# A minibinder against Rhodococcus LptE

The target was the LPS assembly lipoprotein LptE from Rhodococcus, or possibly one domain of it: MNTYAVDIQAAAAVAPFNVAVTAPEGFDQAVRRALRKLEDNGAHRVLAVRPNPSEYDSHAYEVEVQATAEVEFKDDVFTVTVAAPEGFDQAERRAIRRAVQRAAEWNAENAGANLPHRPESKSEYRVVSIGLTV

The starting binder had 75 residues: DFDALAVAKLIVSLGLGVQIQQFRDKRGEPYYILTFNRPLTDDERRRLADFIRENYDYEFTPDGDDPNVYLVRRI

Here is the predicted structure of the unmutated complex.
Amino acid sequence: MNTYAVDIQAAAAVAPFNVAVTAPEGFDQAVRRALRKLEDNGAHRVLAVRPNPSEYDSHAYEVEVQATAEVEFKDDVFTVTVAAPEGFDQAERRAIRRAVQRAAEWNAENAGANLPHRPESKSEYRVVSIGLTV
Amino acid sequence: DFDALAVAKLIVSLGLGVQIQQFRDKRGEPYYILTFNRPLTDDERRRLADFIRENYDYEFTPDGDDPNVYLVRRI
């Protein structure tokens, strides 16, 4: 049984934000206009598009976005221990999957607690080192 | 590429313990720091260096001034 200690850094938490746009042509236009307003070059992901009509703007939308480009990682390192019979590459994959799963579970357990949301994508975690003692 | 488990088996067969740490350089290429539980004899060092060089085209060289610590990196 090969058990690895995988040292991981999480991305700094990035809060999503809303971009208000008018989009007479609907949801796809709202996304395009929101990203243009941000001068986006692939630097954001869209989380939600919500119609927000009023008596003064029946085609208003709120487009919820989150910055994704050039992820900055926190200095804090945490360790995930995994079994990986196939070696270091498997250990890396398993440790990242577990880190993401733990973050998702924590976010669910702390929903409504007014605590920072932890990142839930694999690209928001990086391996610093992988140790094996034999 | 480098098979750390095959190298670990050779190390254990010599009666040694080792901690193997994998890191990646800026280009994403893996390199390893091996820390042994005791200093290696000249024969042990030579056998490990030859095995690693011949099978993986990696070098096995002392890392810093700790006699138990070695760098394993692609040539």

The binder's first strand paired with the target's C-terminal strand, residues 18, 20 and 22 making backbone hydrogen bonds to target Val134, Leu132 and Ile130. Alongside, a target helix presented Phe88, Asp89 and Glu92, and the binder's first helix touched Phe88 and Val134.

All structures and binding effects here are model predictions, and experiments might show otherwise. Each mutant was compared with its parent, the best design up to that point.

## Asn68 to Arg

Binder Asn68 lay in a loop and made no lasting contact with the target. Predicted affinity after the change to Arg turned out essentially unchanged, and the parent was kept. Arginine found no partner either.

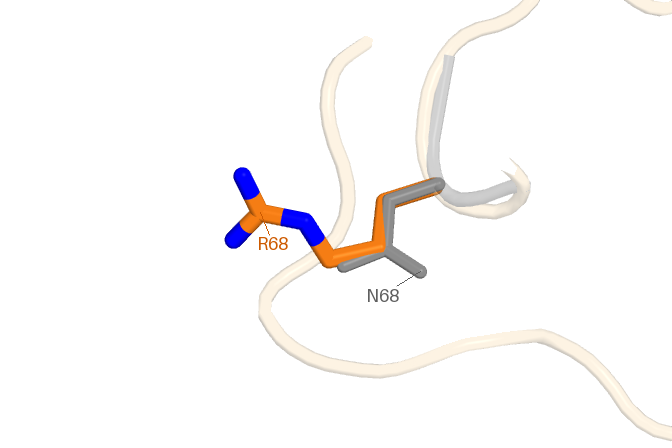
Asn68 to Arg, with the old side chain gray and the new one orange; target residues, blue in the close-ups, are too distant to appear here. Here and below, any dashes link polar atoms that lie close in one sampled model; the discussion ignores those that don't recur across predictions.

## Val18 to Ala

Binder Val18 hydrogen-bonded through its backbone to target Val134. Given Ala here, the model expected improved binding, and this mutant became the parent. The same bond persisted, so the contacts did not explain the gain.

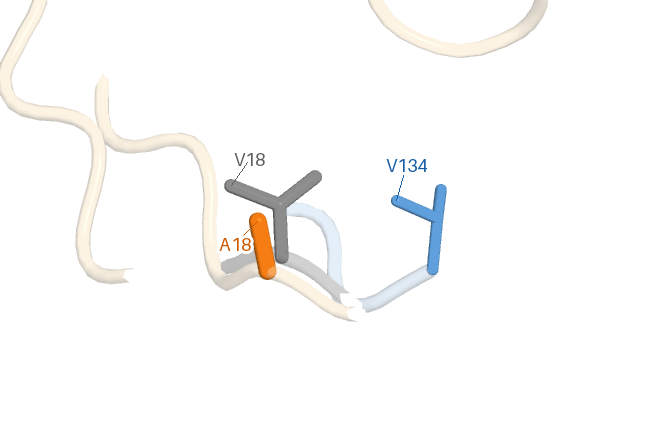
Val18 to Ala, beside target Val134.

## Leu5 to Pro

Leu5, in the binder's first helix, rested against target Gly87. Swapped into the parent, Pro impaired predicted binding and was dropped. It touched target Glu86 and Gly87, while binder Phe2 and Tyr32 reached target Phe88. Proline lacks a backbone NH and may have distorted the helix, outweighing these additions.

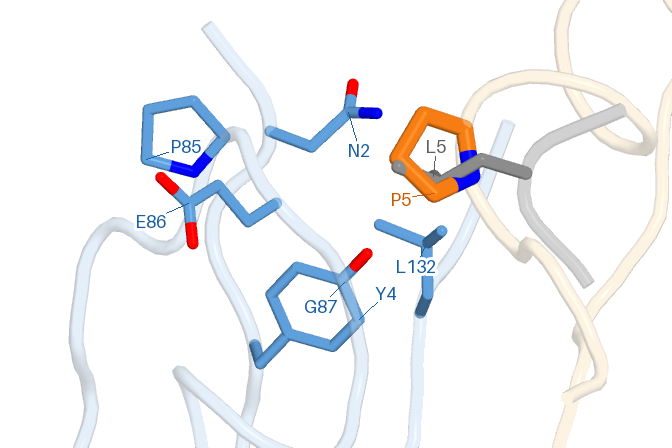
Leu5 to Pro, with target Pro85, Glu86 and Gly87.

## Ala18 to Gln and Phe23 to Ser

Binder Ala18 paired with target Val134, and binder Phe23 lay against target Ser129. The two changes yielded a much looser binder in the prediction and were discarded. The model could not place the complex reliably, so neither new contacts nor individual blame could be assigned.

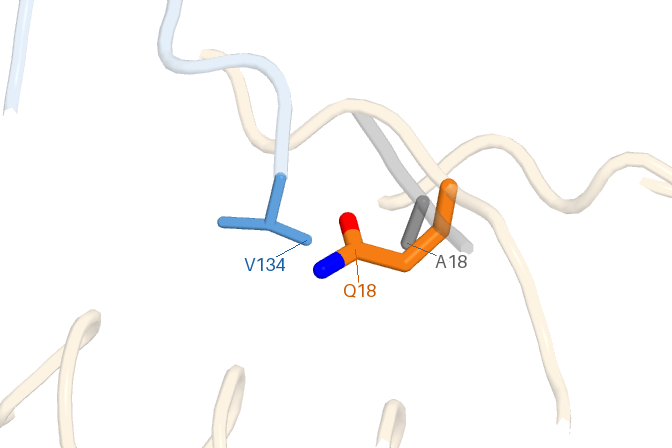
Ala18 to Gln, near target Val134.

## Gln21 to Trp and Phe23 to Thr

Binder Gln21 only grazed target Ser129, Ile130 and Gly131, while Phe23 leaned on Ser129. The model estimated that the pair diminished binding, and the parent stood. Trp21 covered all three target residues, Thr23 hydrogen-bonded to the backbone of target Val128, and binder Gln19 met target Thr133. These added contacts left the loss unexplained.

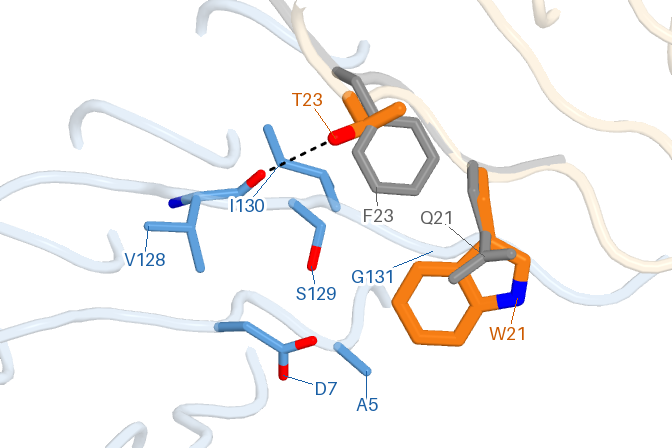
Gln21 to Trp and Phe23 to Thr, along target Val128 to Gly131.

## Gln19 to Asn and Gln22 to Arg

Binder Gln19 brushed target Leu132 and Thr133; the side chain of Gln22 lay against target Phe88 and Ile130. Together the changes were a predicted gain for binding, and both were carried forward.

Arg22 kept the Phe88 contact and the backbone bond to Ile130, and formed salt bridges with target Asp89 and Glu92. Asn19 hydrogen-bonded to Thr133, while binder Gln21 settled against target Ser129 and Ile130, bonding to the serine. Arginine plausibly suited the site because its long stem could lie on a ring while its charged tip reached the acids, though this mutant did not separate the two changes.

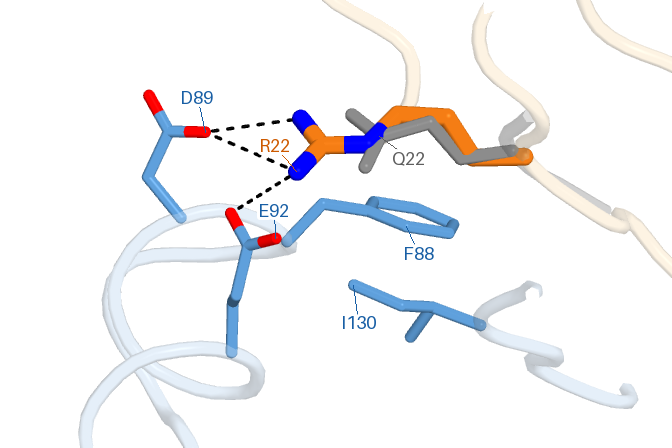
Gln22 to Arg, with target Phe88, Asp89, Glu92 and Ile130.

## Gln21 to Val and Arg22 to Gln

Binder Gln21 hydrogen-bonded to target Ser129, and Arg22 bridged target Asp89 and Glu92. Computed affinity after both changes was lower, so neither was retained. Val21 hardly reached the target strand, and Gln22 returned to target Phe88 and Ile130 without salt bridges. Either loss of polar contact could have been responsible.

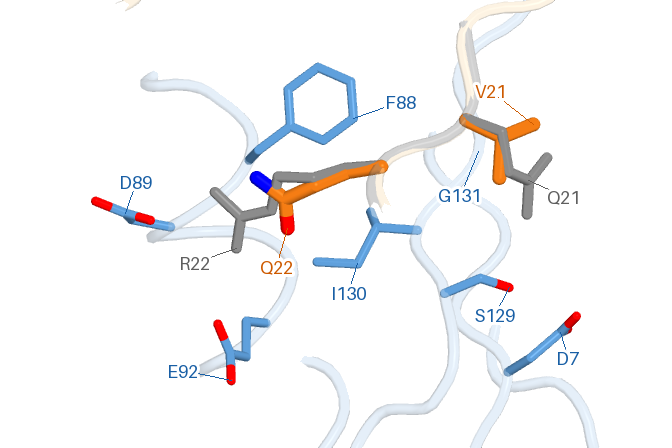
Gln21 to Val and Arg22 to Gln, with target Asp89, Glu92 and Ser129.

## Gln21 to Tyr and Phe23 to Tyr

Both binder residues touched target Ser129, Gln21 through a hydrogen bond. With two tyrosines, the model expected weaker binding, and the parent remained. Tyr23 stayed on Ser129, but Tyr21 touched only target Gly131, and binder Arg24 lost its salt bridge to target Asp89. The missing polar interactions probably contributed.

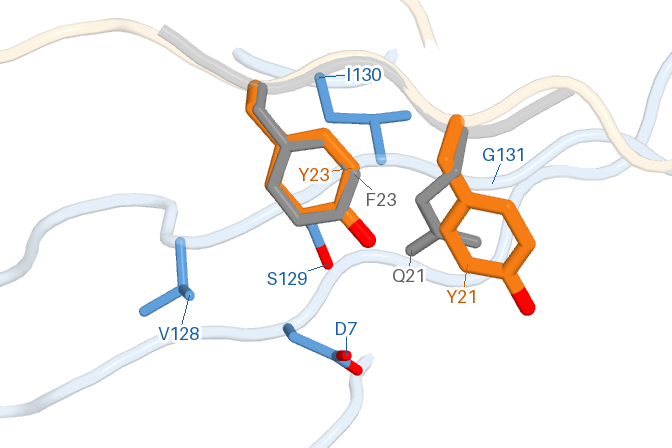
Gln21 to Tyr and Phe23 to Tyr, facing target Val128 to Gly131.

## Arg22 to Ile and Arg24 to His

Both binder arginines formed salt bridges with target Asp89 and Glu92. Replacing them severely impaired modelled binding, and the mutant was set aside. Ile22 lay on target Phe88 and Ile130, while His24 had no stable partner. Binder Leu5 and Ile20 also lost packing, and Gln21 its hydrogen bond. Leaving the acids unpaired seemed the likeliest cause.

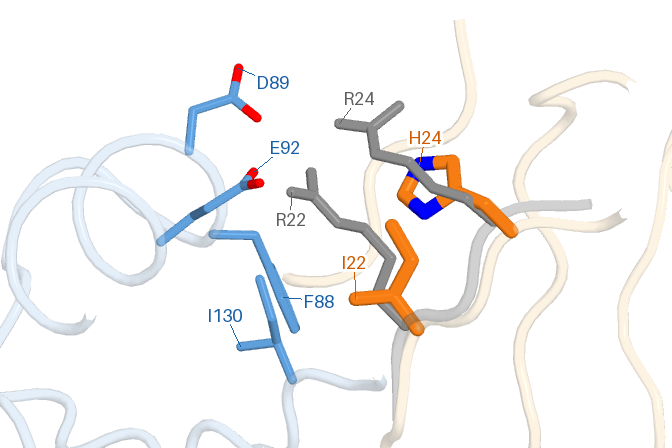
Arg22 to Ile and Arg24 to His, opposite target Phe88, Asp89 and Glu92.

## Gln21 to His

Binder Gln21 lay against target Ser129 and Ile130, hydrogen-bonding to the former. His alone yielded a looser predicted binder and was not kept. Like tyrosine, it touched only target Gly131, suggesting that a ring was a poor substitute for a flexible side chain with a polar tip.

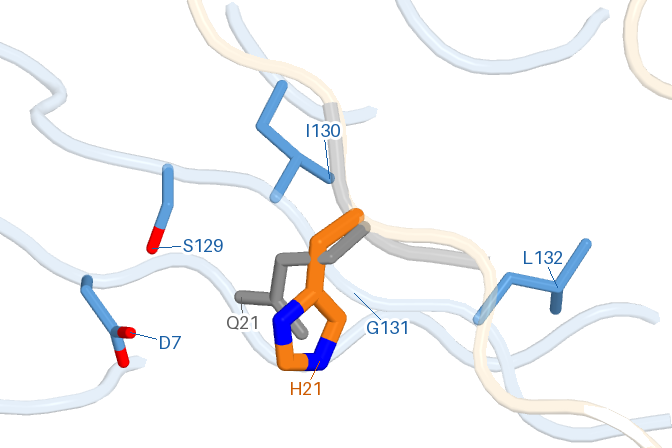
Gln21 to His, over target Ser129, Ile130 and Gly131.

## Leu5 to Tyr

Binder Leu5 sat against Gly87 in the target loop. The model estimated that Tyr greatly diminished binding, so leucine stayed. Tyr5 reached target Asn2 and hydrogen-bonded to the backbone of target Ala84. Binder Ile11 replaced Val12 against target Val134, and binder Tyr32 met target Phe88, hinting that the bulky ring had shifted the helix.

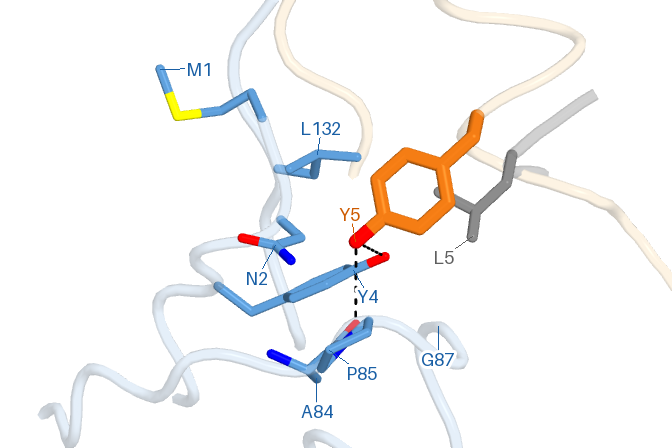
Leu5 to Tyr, with target Asn2, Tyr4, Ala84 and Gly87.

## Ala4 to Val and Arg24 to Asn

Binder Ala4 touched target Phe88, and Arg24 paired with target Asp89 and Glu92. The combination was a large predicted loss for binding and was abandoned. Val4 still touched Phe88, joined by binder Tyr32, but Asn24 held no contact and binder Leu5 left target Gly87. Lost salt bridges were a plausible cause, although crowding by valine could not be excluded.

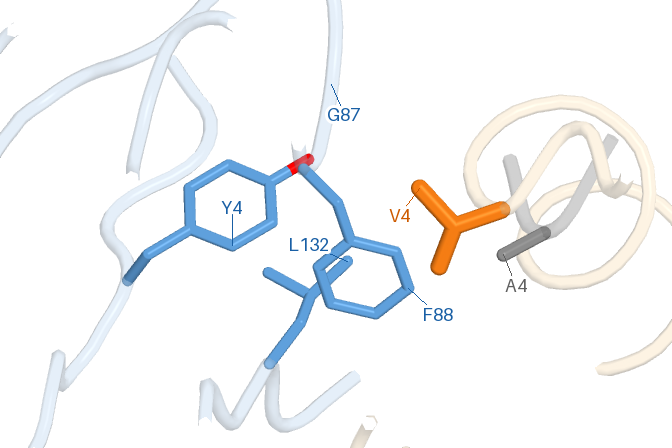
Ala4 to Val, near target Tyr4, Gly87 and Phe88.

## Asn19 to Leu and Gln21 to Lys

Binder Asn19 and Gln21 hydrogen-bonded to target Thr133 and Ser129, respectively. Predicted affinity following these changes was higher, and the mutant became the parent. Both bonds disappeared; instead, Leu19 lay over target Gly131 and Lys21 formed a salt bridge with target Asp7. Leucine may have covered surface left open by glycine while lysine reached a further acid, but their shares of the gain were unresolved.

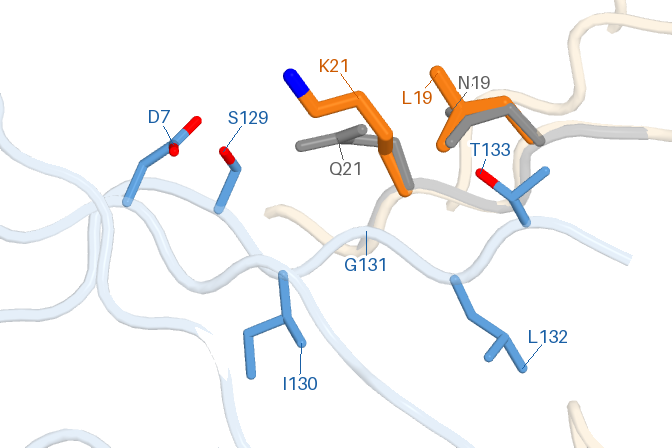
Asn19 to Leu and Gln21 to Lys, with target Asp7, Ser129, Gly131 and Thr133.

## Phe23 to Leu

Binder Phe23 rested on target Ser129. Given Leu, the model expected much the same binding, and the parent was retained. Leucine kept the contact, so an aromatic ring appeared unnecessary. Binder Lys21 moved from target Asp7 to Ser129, suggesting that its salt bridge was not essential.

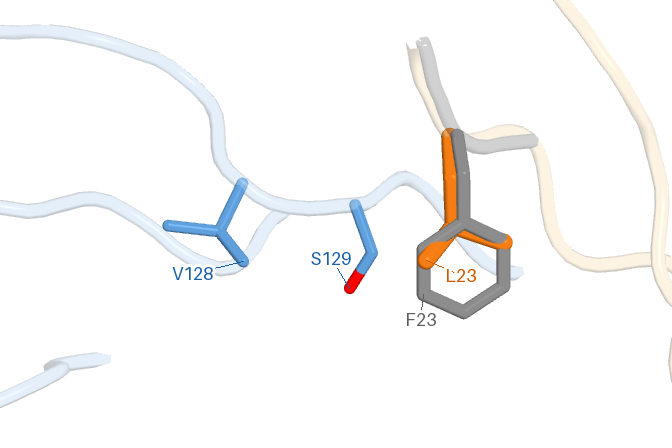
Phe23 to Leu, beside target Val128 and Ser129.

## Val12 to Ile

Val12, in the binder's first helix, touched target Val134. Introducing Ile did not appreciably alter computed binding, and valine stayed. Isoleucine made the same hydrophobic contact, while binder Leu5 slipped off target Gly87 at no evident net cost.

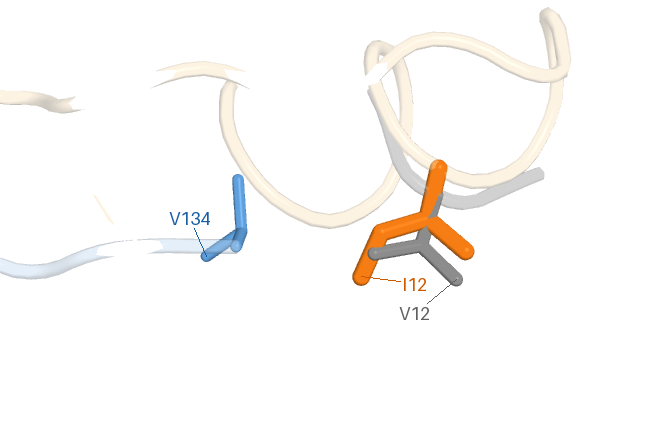
Val12 to Ile, against target Val134.

## Lys21 to Val and Arg24 to Val

Binder Lys21 paired with target Asp7, and Arg24 by now only with target Glu92. Two valines yielded a far looser modelled binder and were rejected. Val21 took over target Gly131 from binder Leu19, binder Arg22 gained packing on target Ile130, and Val24 found no partner. Short, uncharged side chains presumably could not replace the two salt bridges.

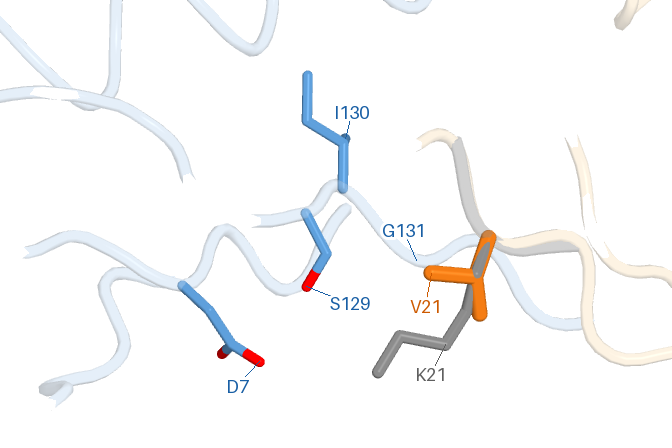
Lys21 to Val, with target Asp7 and Ser129 to Gly131.

## Ala4 to Gly

Binder Ala4 placed its methyl group against target Phe88. The model estimated that Gly left binding about level, and the parent continued. Glycine scarcely touched the ring and binder Ala8 left target Val134, but binder Tyr32 and Arg22 gained packing on target Phe88 and Ile130, respectively, perhaps compensating.

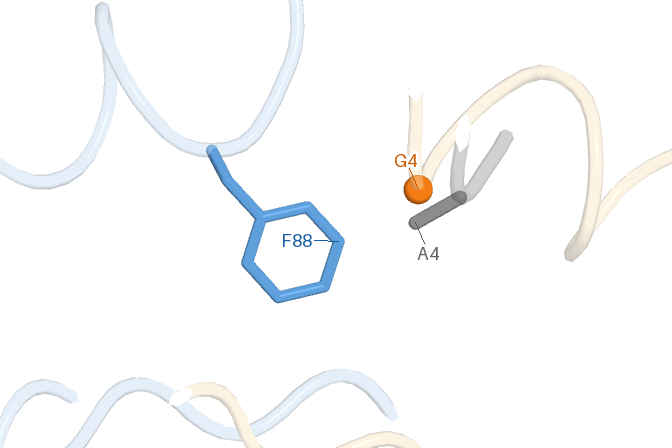
Ala4 to Gly, next to target Phe88.

## Arg22 to Val

Binder Arg22 lay on target Phe88 and bridged Asp89 and Glu92. Val here was a large predicted loss for binding and was not adopted. It preserved the backbone bond and packed against target Phe88 and Ile130, yet both salt bridges vanished, as did that between binder Arg24 and Glu92. This single change indicated that hydrophobic contact could not stand in for arginine's charge and reach.

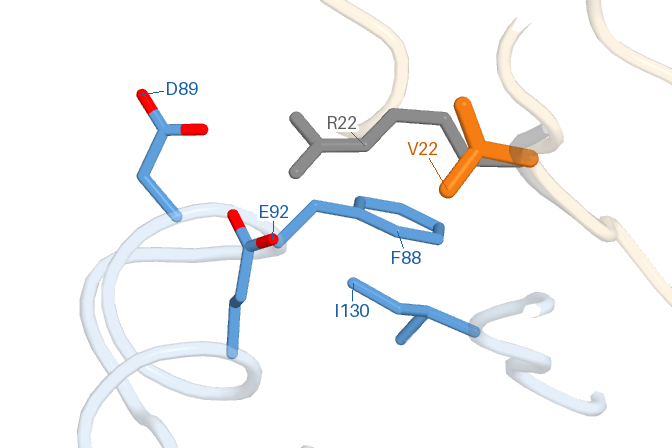
Arg22 to Val, with target Phe88, Asp89, Glu92 and Ile130.

## What the target asks of a binder

The best design carried Ala18, Leu19, Lys21 and Arg22: DFDALAVAKLIVSLGLGALIKRFRDKRGEPYYILTFNRPLTDDERRRLADFIRENYDYEFTPDGDDPNVYLVRRI

It was predicted to bind far better than the starting design, through a confidently modelled interface.

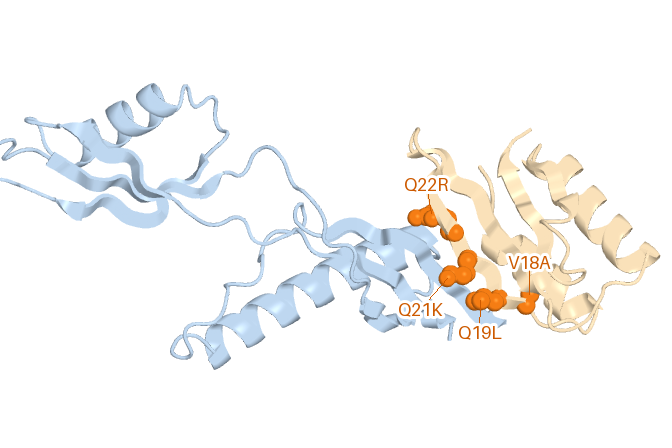
The final complex, with the target pale blue, the binder pale orange and side chains that differ from the start shown as orange spheres.

The predictions favored a binder strand paired with target Ile130, Leu132 and Val134, with positive charge facing Asp89 and Glu92. Arg22 had the clearest support. Every mutant lacking Arg24 also fared much worse, though each carried a second change.

Elsewhere on the binder strand, the model preferred Ala to Val at 18 and kept Ile20 against target Phe88. Leu19 over target Gly131 and Lys21 near target Asp7 were favored as a pair, and either Phe or Leu served at 23. In the binder helix, small residues at 4, Leu at 5, and Val or Ile at 12 suited the surface, with Ala8 also touching target Val134.

The predictions argued against Pro or Tyr at binder position 5, against removing either arginine, and, less firmly, against rings or valine at 21. Extra contacts alone were no guarantee of better predicted binding.